Student: The target is 3-oxoadipate enol-lactonase 2 from Alphaproteobacteria: MKHSTSDGTVYQRNGFGPTVVLIHGLGMNRAMWQWQLPSLTKDFDVLTYDLWGHGESSNPPSRPSLRLFSNQLIGLLNEANVTTTGVVGFSIGGMIARRFTYDHPSRLSALAILNSAHDRTQKETEAVQTRADQSRESGPNAMVDAALERWFTHPFRLNNPKTIALVRGWLEANDPMVYPKIYQVFVEGNAELVEMIQSIECPTLVMTSQNDHGNTPEMTHRMADAIPGARSVILPKLMHMALAEDPDQINGHLLAFLRNALKI

The starting nanobody, numbered sequentially along its chain, is: QVQLQESGGGLVQPGGSLRLSCAASGFTDDGVLLSWVRQAPGEGREWVSSITGSGGESFYAKSVKGRFTIARDNVKNTLYLLMDSLKSDDTAVYYCAKLSLLSPRSFESWGQGTQVTVSS

Computed backbone of the complex, before any changes:
């Protein structure tokens, strides 16, 4: 069932049990989670929502920042009457999830960070800044083909044109006046998170794909090492959009983690 | 490279207060994060607090939140740590450090540190 908050966040709620909220990646929307919902809704009350400036949600009400997106999430949870929740964040959603954990540690029961950067080197930061600059100078549509090549294996792109077209449609729907500003959060937000994750005390899973070049296995291991008690998982042979390309692997790990962390 | 100079440490009784200072250049750049880090005898370095260069946003480790306040003075190029309600666990050498948002893996530069000792 689709809902809207008073401040313009669009969300959906499906299933029963302990609450889990899913935070999508940059340039996407809540439909990104469609391959996870059938598994998760069997055991959980699953919230999906559109970030500011994405999907059907309003544009950011002020200059985008991790604080602004954390405020979006706490406002959503309050309006949906959710006292505590597991939080699953993908890519920029994983950065938002970490910031939310710092801002509202009593509202969080479990944390899963998927395909999300940590502690970038200077070269890695420059590469991401270059893409942010390109989105501003040439528009986000100029970047779509390169993104799809980074996100999906070549055999998958060849054999699954409907999924590729769906994701292309999401990327092409981004507002060129808003999207580059949010991309800059993805670049700059990384540094503010590096030290604060030491304070995370809830059960935590950190997961990425072997061939995710922006969100590497090394980053995932370092992130898990920095978070007390966290566990890392590396999905073999997959790239950024593993959740769409091989949902059974992602879903298996997520379900096992969330059942254990939320005691079901 | 930036040179950082900490001062203001000393001996204080439990429940007391101190203000640490760190002189540094480049505080006004949007692309930096300014931090206090401490090291107790025989332990590794522990992050204490950070403040953004332009956003005015401050972050604190759980062990000091509510007791310590980080602040900056862009005119004097000075970073402060106001420490209240001090405990024996706060005894450490305190360092200020600067991180570039473009190179977040390690602190760009460190001071020589200032000793804080909390004992009755």
């Amino acid at each position: 069932m689709k809902h809207s908050t008073s401040d313009g966040t669009v969300y959906q709620r499906n299933g029963f049990g302990p609450t889990v909220v899913l935070i999508h990646g940059l340039g996407m929307n809540r439909a990104m989670w469609q391959w996870q919902l059938p598994s998760l809704t069997k055991d959980f009350d699953v919230l999906t929502y559109d970030l500011w400036g994405h999907g059907e949600s309003s544009n950011p009400p002020s200059r985008p920042s991790l604080r602004l997106f954390s405020n979006q999430l706490i406002g959503l949870l309050n309006e949906a009457n959710v006292t505590t929740t597991g939080v699953v964040g993908f890519s920029i959603g994983g950065m938002i999830a970490r910031r939310f954990t710092y801002d509202h540690p009593s509202r969080l029961s479990a944390l899963a960070i998927l395909n999300s950067a940590h502690d970038r080197t200077q070269k890695e930061t420059e590469a991401v800044q270059t893409r942010a600059d390109q989105s501003r100078e040439s528009g986000p549509n100029a970047m779509v083909d390169a993104a799809l090549e980074r996100w999906f294996t070549h055999p998958f792109r060849l054999n699954n044109p409907k999924t590729i077209a769906l994701v292309r449609g999401w990327l092409e729907a981004n507002d060129p006046m808003v999207y580059p500003k949010i991309y800059q959060v993805f670049v700059e937000g990384n540094a503010e998170l590096v030290e604060m994750i030491q304070s995370i005390e809830c059960p935590t899973l950190v997961m990425t794909s072997q061939n995710d070049h922006g969100n590497t296995p090394e980053m995932t291991h370092r992130m898990a090492d920095a978070i007390p008690g966290a566990r890392s998982v590396i999905l073999p042979k997959l790239m950024h959009m593993a959740l769409a390309e091989d949902p059974d692997q992602i879903n298996g790990h997520l379900l096992a983690f969330l059942r254990n962390a939320l005691k079901i | 490279q930036v040179q950082l100079q900490e001062s203001g440490g000393g001996l204080v009784q439990p429940g007391g207060s101190l203000r640490l200072s760190c002189a540094a250049s480049g505080f006004t750049d949007d692309g930096v994060l300014l931090s206090w880090v401490r090291q107790a005898p025989g332990e590794g370095r522990e992050w204490v607090s950070s403040i953004t260069g332009s956003g005015g946003e401050s972050f604190y480790a759980k062990s000091v939140k509510g007791r310590f306040t980080i602040a900056r003075d862009n005119v004097k190029n000075t970073l402060y740590l106001l420490m209240d309600s001090l405990k024996s666990d706060d005894t450490a050498v305190y360092y200020c450090a600067k991180l570039s948002l473009l190179s977040p893996r390690s602190f760009e530069s460190w001071g020589q540190g200032t000793q804080v000792t909390v004992s009755s």

Tutor: All the structures and binding outcomes we discuss are computed predictions, not measurements.

Student: What happens with aspartate in place of the binder's Leu102, a CDR3 residue that grazes the target's Thr125?

Tutor: It brings a large predicted loss, with no reliable binding pose. A negative charge may be unwelcome so near the target's Glu188.

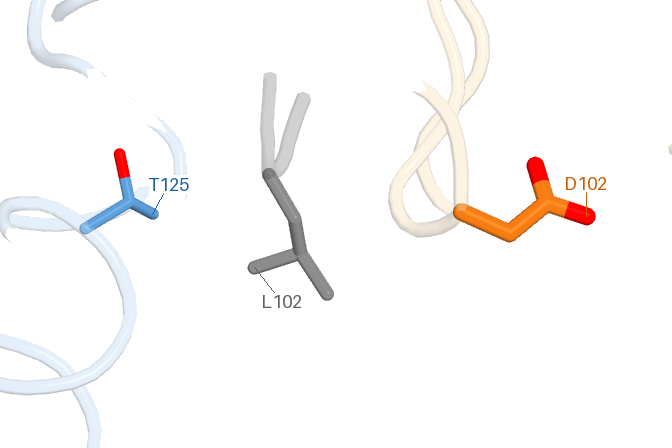
Aspartate (orange) in place of Leu102 (gray) is overlaid on the earlier pose, beside the target's Thr125 (blue). Dashes in these pictures mark polar contacts in a single prediction; some don't hold up in repeat predictions, and the text doesn't count them.

Student: How about tyrosine in place of Leu102 and serine in place of Arg105? That CDR3 arginine lies against the target's Asp119, Arg120 and Thr121, forming a salt bridge with Asp119.

Tutor: The predicted loss is large, and the binder cannot be placed with confidence. Removing the salt bridge could be responsible, but so could the bulky tyrosine.

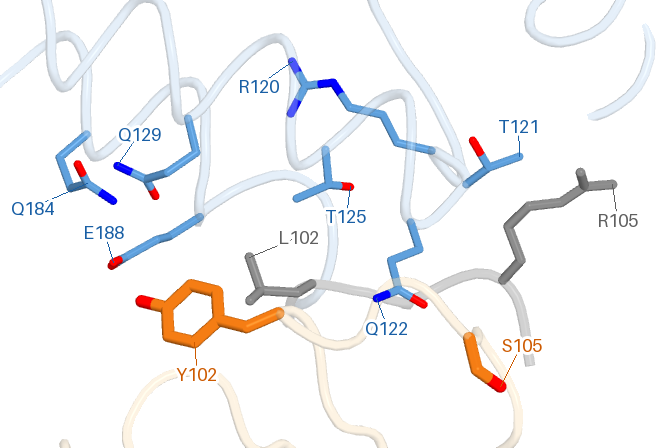
Tyrosine in place of Leu102 and serine in place of Arg105 are overlaid on the earlier pose, near target Arg120, Thr125 and Glu188.

Student: And glutamate in place of Arg105 alone, facing the target's Asp119?

Tutor: Again a large predicted loss, without a convincing pose. Reversing the charge probably turns attraction to that aspartate into repulsion. The starting sequence remains the working design.

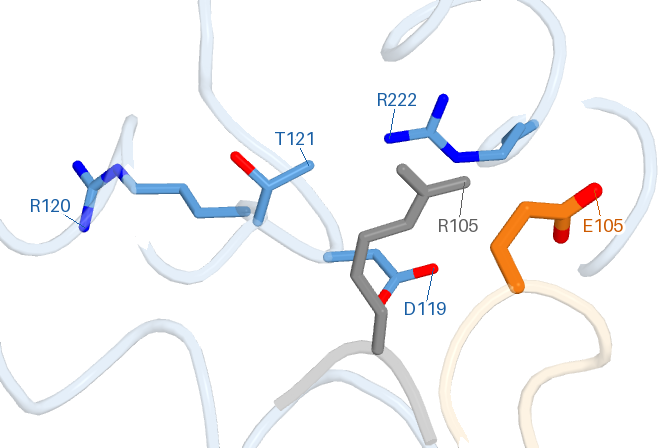
Glutamate in place of Arg105 is overlaid on the earlier pose, with target Asp119, Arg120, Thr121 and Arg222.

Student: What about threonine in place of Leu102, by the target's Thr125, and glycine in place of Pro104, which rests on the target's Ala191?

Tutor: This is a predicted gain and becomes the working design. Thr102 packs against the target's Glu188, Gly104 brushes target Gln122 and Thr125, and the binder's Ser106 meets that same glutamine. Glycine may let the loop resettle while threonine suits the polar surroundings, but neither change can be credited alone.

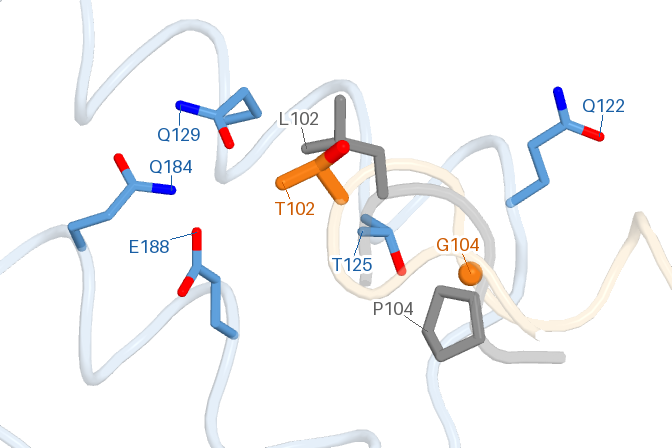
Threonine in place of Leu102 and glycine in place of Pro104 appear in the new pose, near target Gln122, Thr125 and Glu188.

Student: In CDR2, Glu57 forms salt bridges with the target's Arg67 and Arg99. What does tryptophan in place of Glu57 do?

Tutor: It causes a large predicted loss, leaving no dependable pose. The two arginines likely need an acidic partner, and the big neutral ring may also crowd them.

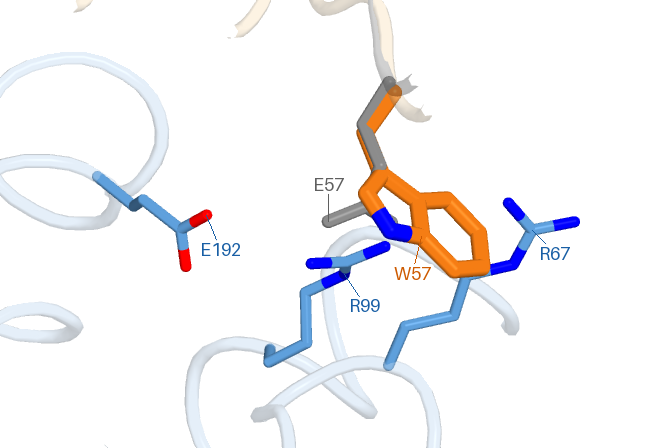
Tryptophan in place of Glu57 is overlaid on the earlier pose, among target Arg67, Arg99 and Glu192.

Student: Suppose we have phenylalanine in place of Leu101, which rests on the target's Glu188, and asparagine in place of Ser103, which skims target Gln122 and Thr125?

Tutor: That design shows a predicted loss. Phe101 only grazes the target's Thr125, and Asn103 its Thr121. The binder's Phe107 reaches target Glu195, but Ser106 leaves target Gln122. Giving up the leucine's packing may be part of the cost.

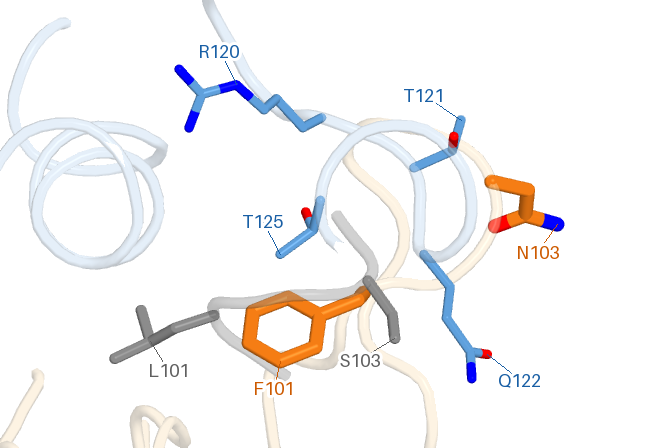
Phenylalanine in place of Leu101 and asparagine in place of Ser103 appear in the new pose, near target Thr121, Gln122 and Thr125.

Student: Phe59 in CDR2 sits against the target's Arg99, Tyr102, Glu192 and Met196. What about serine in place of Phe59?

Tutor: A large predicted loss follows, and the pose becomes uncertain. Serine is probably too small and polar to cover the surface beneath the ring.

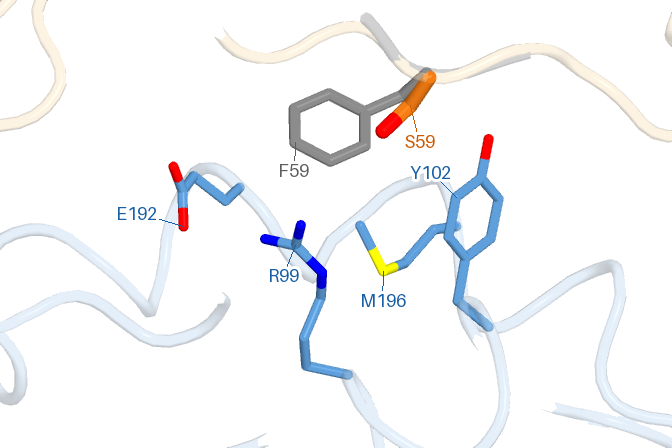
Serine in place of Phe59 is overlaid on the earlier pose, with target Arg99, Tyr102, Glu192 and Met196.

Student: How does aspartate in place of Thr102 fare with serine in place of Arg105? The old residues contact the target's Glu188 and Asp119, respectively.

Tutor: The result is a large predicted loss, with no trustworthy pose. The design plausibly repels one target acid while losing its salt bridge to the other.

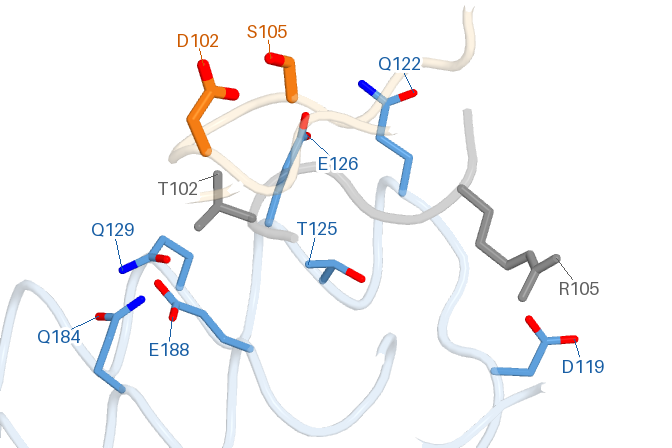
Aspartate in place of Thr102 and serine in place of Arg105 are overlaid on the earlier pose, near target Asp119 and Glu188.

Student: What about tryptophan in place of Phe59, on the patch around the target's Tyr102, with alanine in place of Ser103, which lightly touches target Gln122 and Thr125?

Tutor: Predicted binding is about level, so the working design stays. Trp59 still covers target Tyr102, Glu192 and Met196, and Ala103 makes only glancing contacts. Elsewhere, the binder's Trp47 gains target Gln198, while Glu57 loses its salt bridge to target Arg67. Another aromatic ring seems acceptable at position 59.

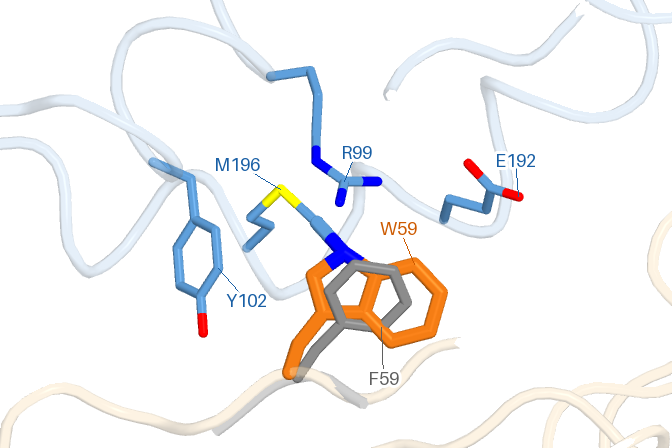
Tryptophan in place of Phe59 is shown with target Arg99, Tyr102, Glu192 and Met196.

Student: In CDR2, Ser54 has no steady target contact, while Glu57 pairs with target Arg67 and Arg99. What comes of tyrosine in place of Ser54 and aspartate in place of Glu57?

Tutor: A predicted gain, so both changes are carried forward. Tyr54 reaches the target's Arg63, Asp57 keeps both salt bridges, and the binder's Leu33 now meets target Glu192. An aromatic ring against arginine is a plausible benefit, although the shorter acid may contribute too.

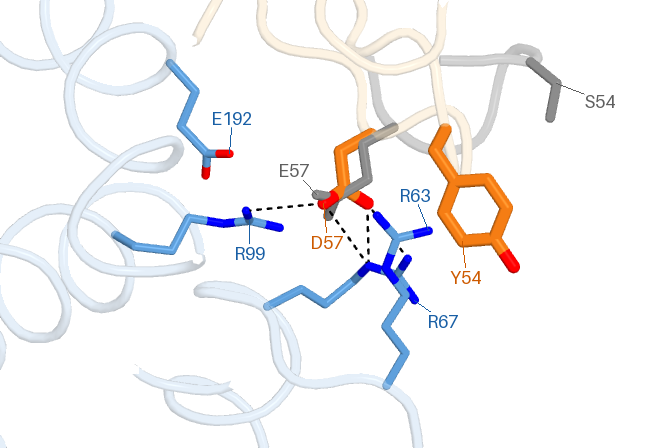
Tyrosine in place of Ser54 and aspartate in place of Glu57 are shown with target Arg63, Arg67, Arg99 and Glu192.

Student: Ser106 in CDR3 now hydrogen bonds to the target's Gln122. What about arginine in place of Ser106?

Tutor: That change joins the working design with a predicted gain. Arg106 forms a salt bridge with Asp119 in a target loop, and this pairing of opposite charges appears to outweigh the old hydrogen bond.

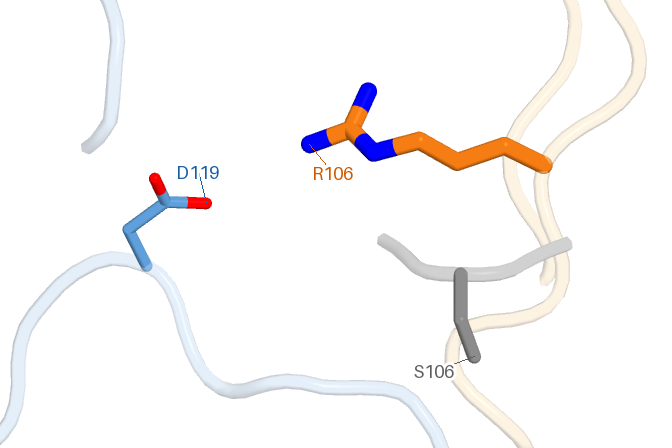
Arginine in place of Ser106 appears in the new pose, beside target Asp119.

Student: Leu33 in CDR1 lies against the target's Ala191 and Glu192. What happens with phenylalanine in place of Leu33?

Tutor: There is a large predicted loss. Phe33 touches the same residues, but the binder's Tyr54, Leu101 and Thr102 lose their packing against target Arg63, Glu188 and Gln129, respectively. The larger ring may wedge the surfaces apart.

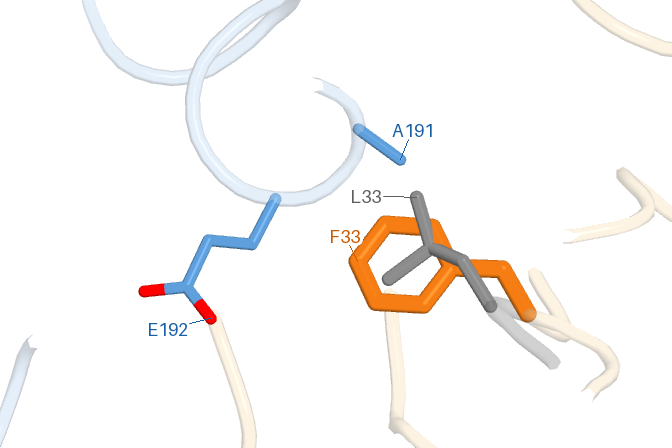
Phenylalanine in place of Leu33 is shown with target Ala191 and Glu192.

Student: And serine in place of both Leu99 and Thr102 in CDR3? The leucine rests on the target's Ala191, the threonine on its Gln129 and Glu188.

Tutor: Together they give a large predicted loss. Ser99 has no lasting contact, Ser102 just brushes target Thr125 and Gln129, and the binder's Leu33 loses its packing. Some contacts form elsewhere, but the smaller side chains likely leave the interface underfilled.

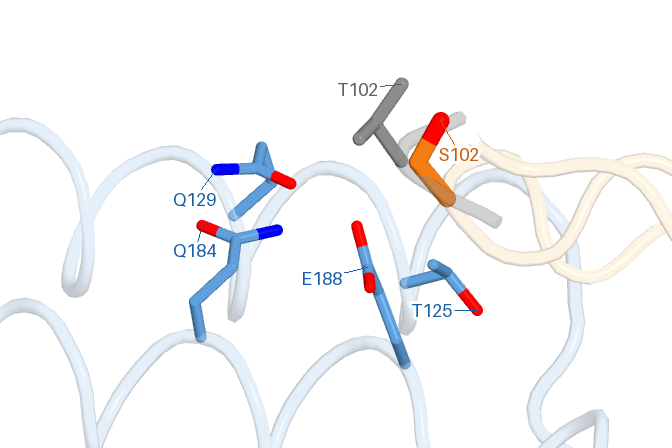
Serine in place of Thr102 is shown with target Thr125, Gln129, Gln184 and Glu188.

Student: What about phenylalanine in place of Tyr54, which lies against and hydrogen bonds to the target's Arg63, with asparagine in place of Thr102, which contacts target Gln129 and Glu188?

Tutor: The pair comes out as a predicted loss. Phe54 touches target Arg63 and Ser65 but lacks the hydrogen bond. Asn102 hydrogen bonds to target Glu188 but leaves Gln129, and the binder's Phe59 slips off target Met196. The missing hydroxyl, the loss of threonine's shape, or both could explain it.

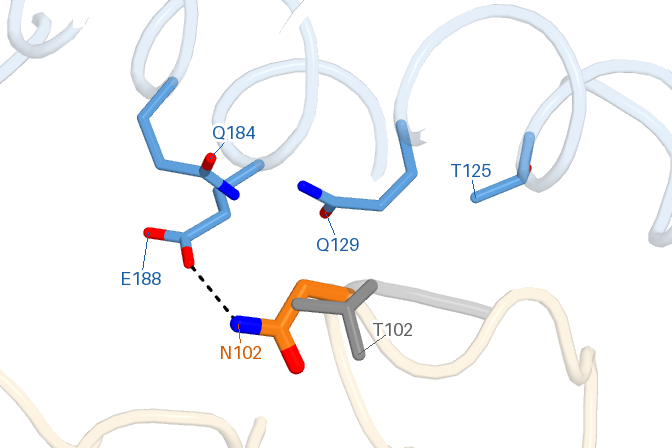
Asparagine in place of Thr102 is shown with target Thr125, Gln129, Gln184 and Glu188.

Student: Which design is best overall?

Tutor: The working design carrying Tyr54, Asp57, Thr102, Gly104 and Arg106. It shows a large predicted gain over the start, with a confidently modelled interface.

Its sequence is: QVQLQESGGGLVQPGGSLRLSCAASGFTDDGVLLSWVRQAPGEGREWVSSITGYGGDSFYAKSVKGRFTIARDNVKNTLYLLMDSLKSDDTAVYYCAKLSLTSGRRFESWGQGTQVTVSS

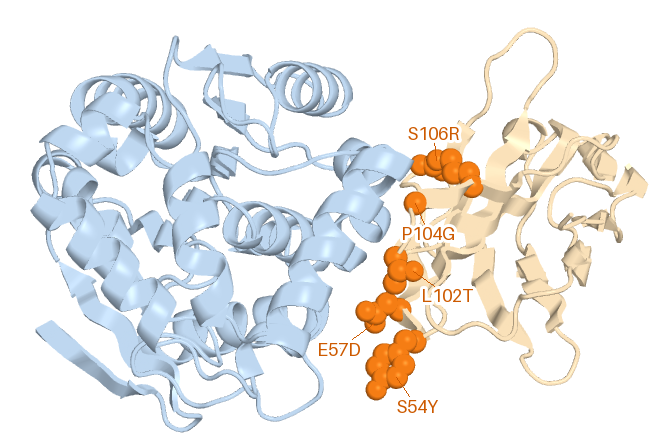
The whole final complex shows the target in pale blue and the binder in pale orange, with side chains that differ from the start as orange spheres.

Student: What does this target want from a binder?

Tutor: The predictions favor matched charges around a closely packed center. In CDR2, that means an acid at 57 for the target's Arg67 and Arg99, an aromatic ring at 59 over its Tyr102 and Met196, and probably tyrosine at 54 for its Arg63.

In CDR3, they favor arginine facing the target's Asp119, supplied by position 105 at the start and 106 in the best design. The binder's Leu33, Leu99 and Leu101 cover the target's helical surface at Glu188, Ala191 and Glu192. Threonine at binder position 102 fits alongside, though its gain comes only in company with glycine at 104.

The framework also takes part, although no design varies it: Trp47 rests on target Glu195 and Met196, the Tyr60 backbone hydrogen bonds to target Tyr102, and Lys62 pairs with target Glu201.

On the binder, the predictions argue against acids at 102 or 105, tryptophan at 57, serine at 59, phenylalanine's extra bulk at 33, and shrinking 99 and 102 together.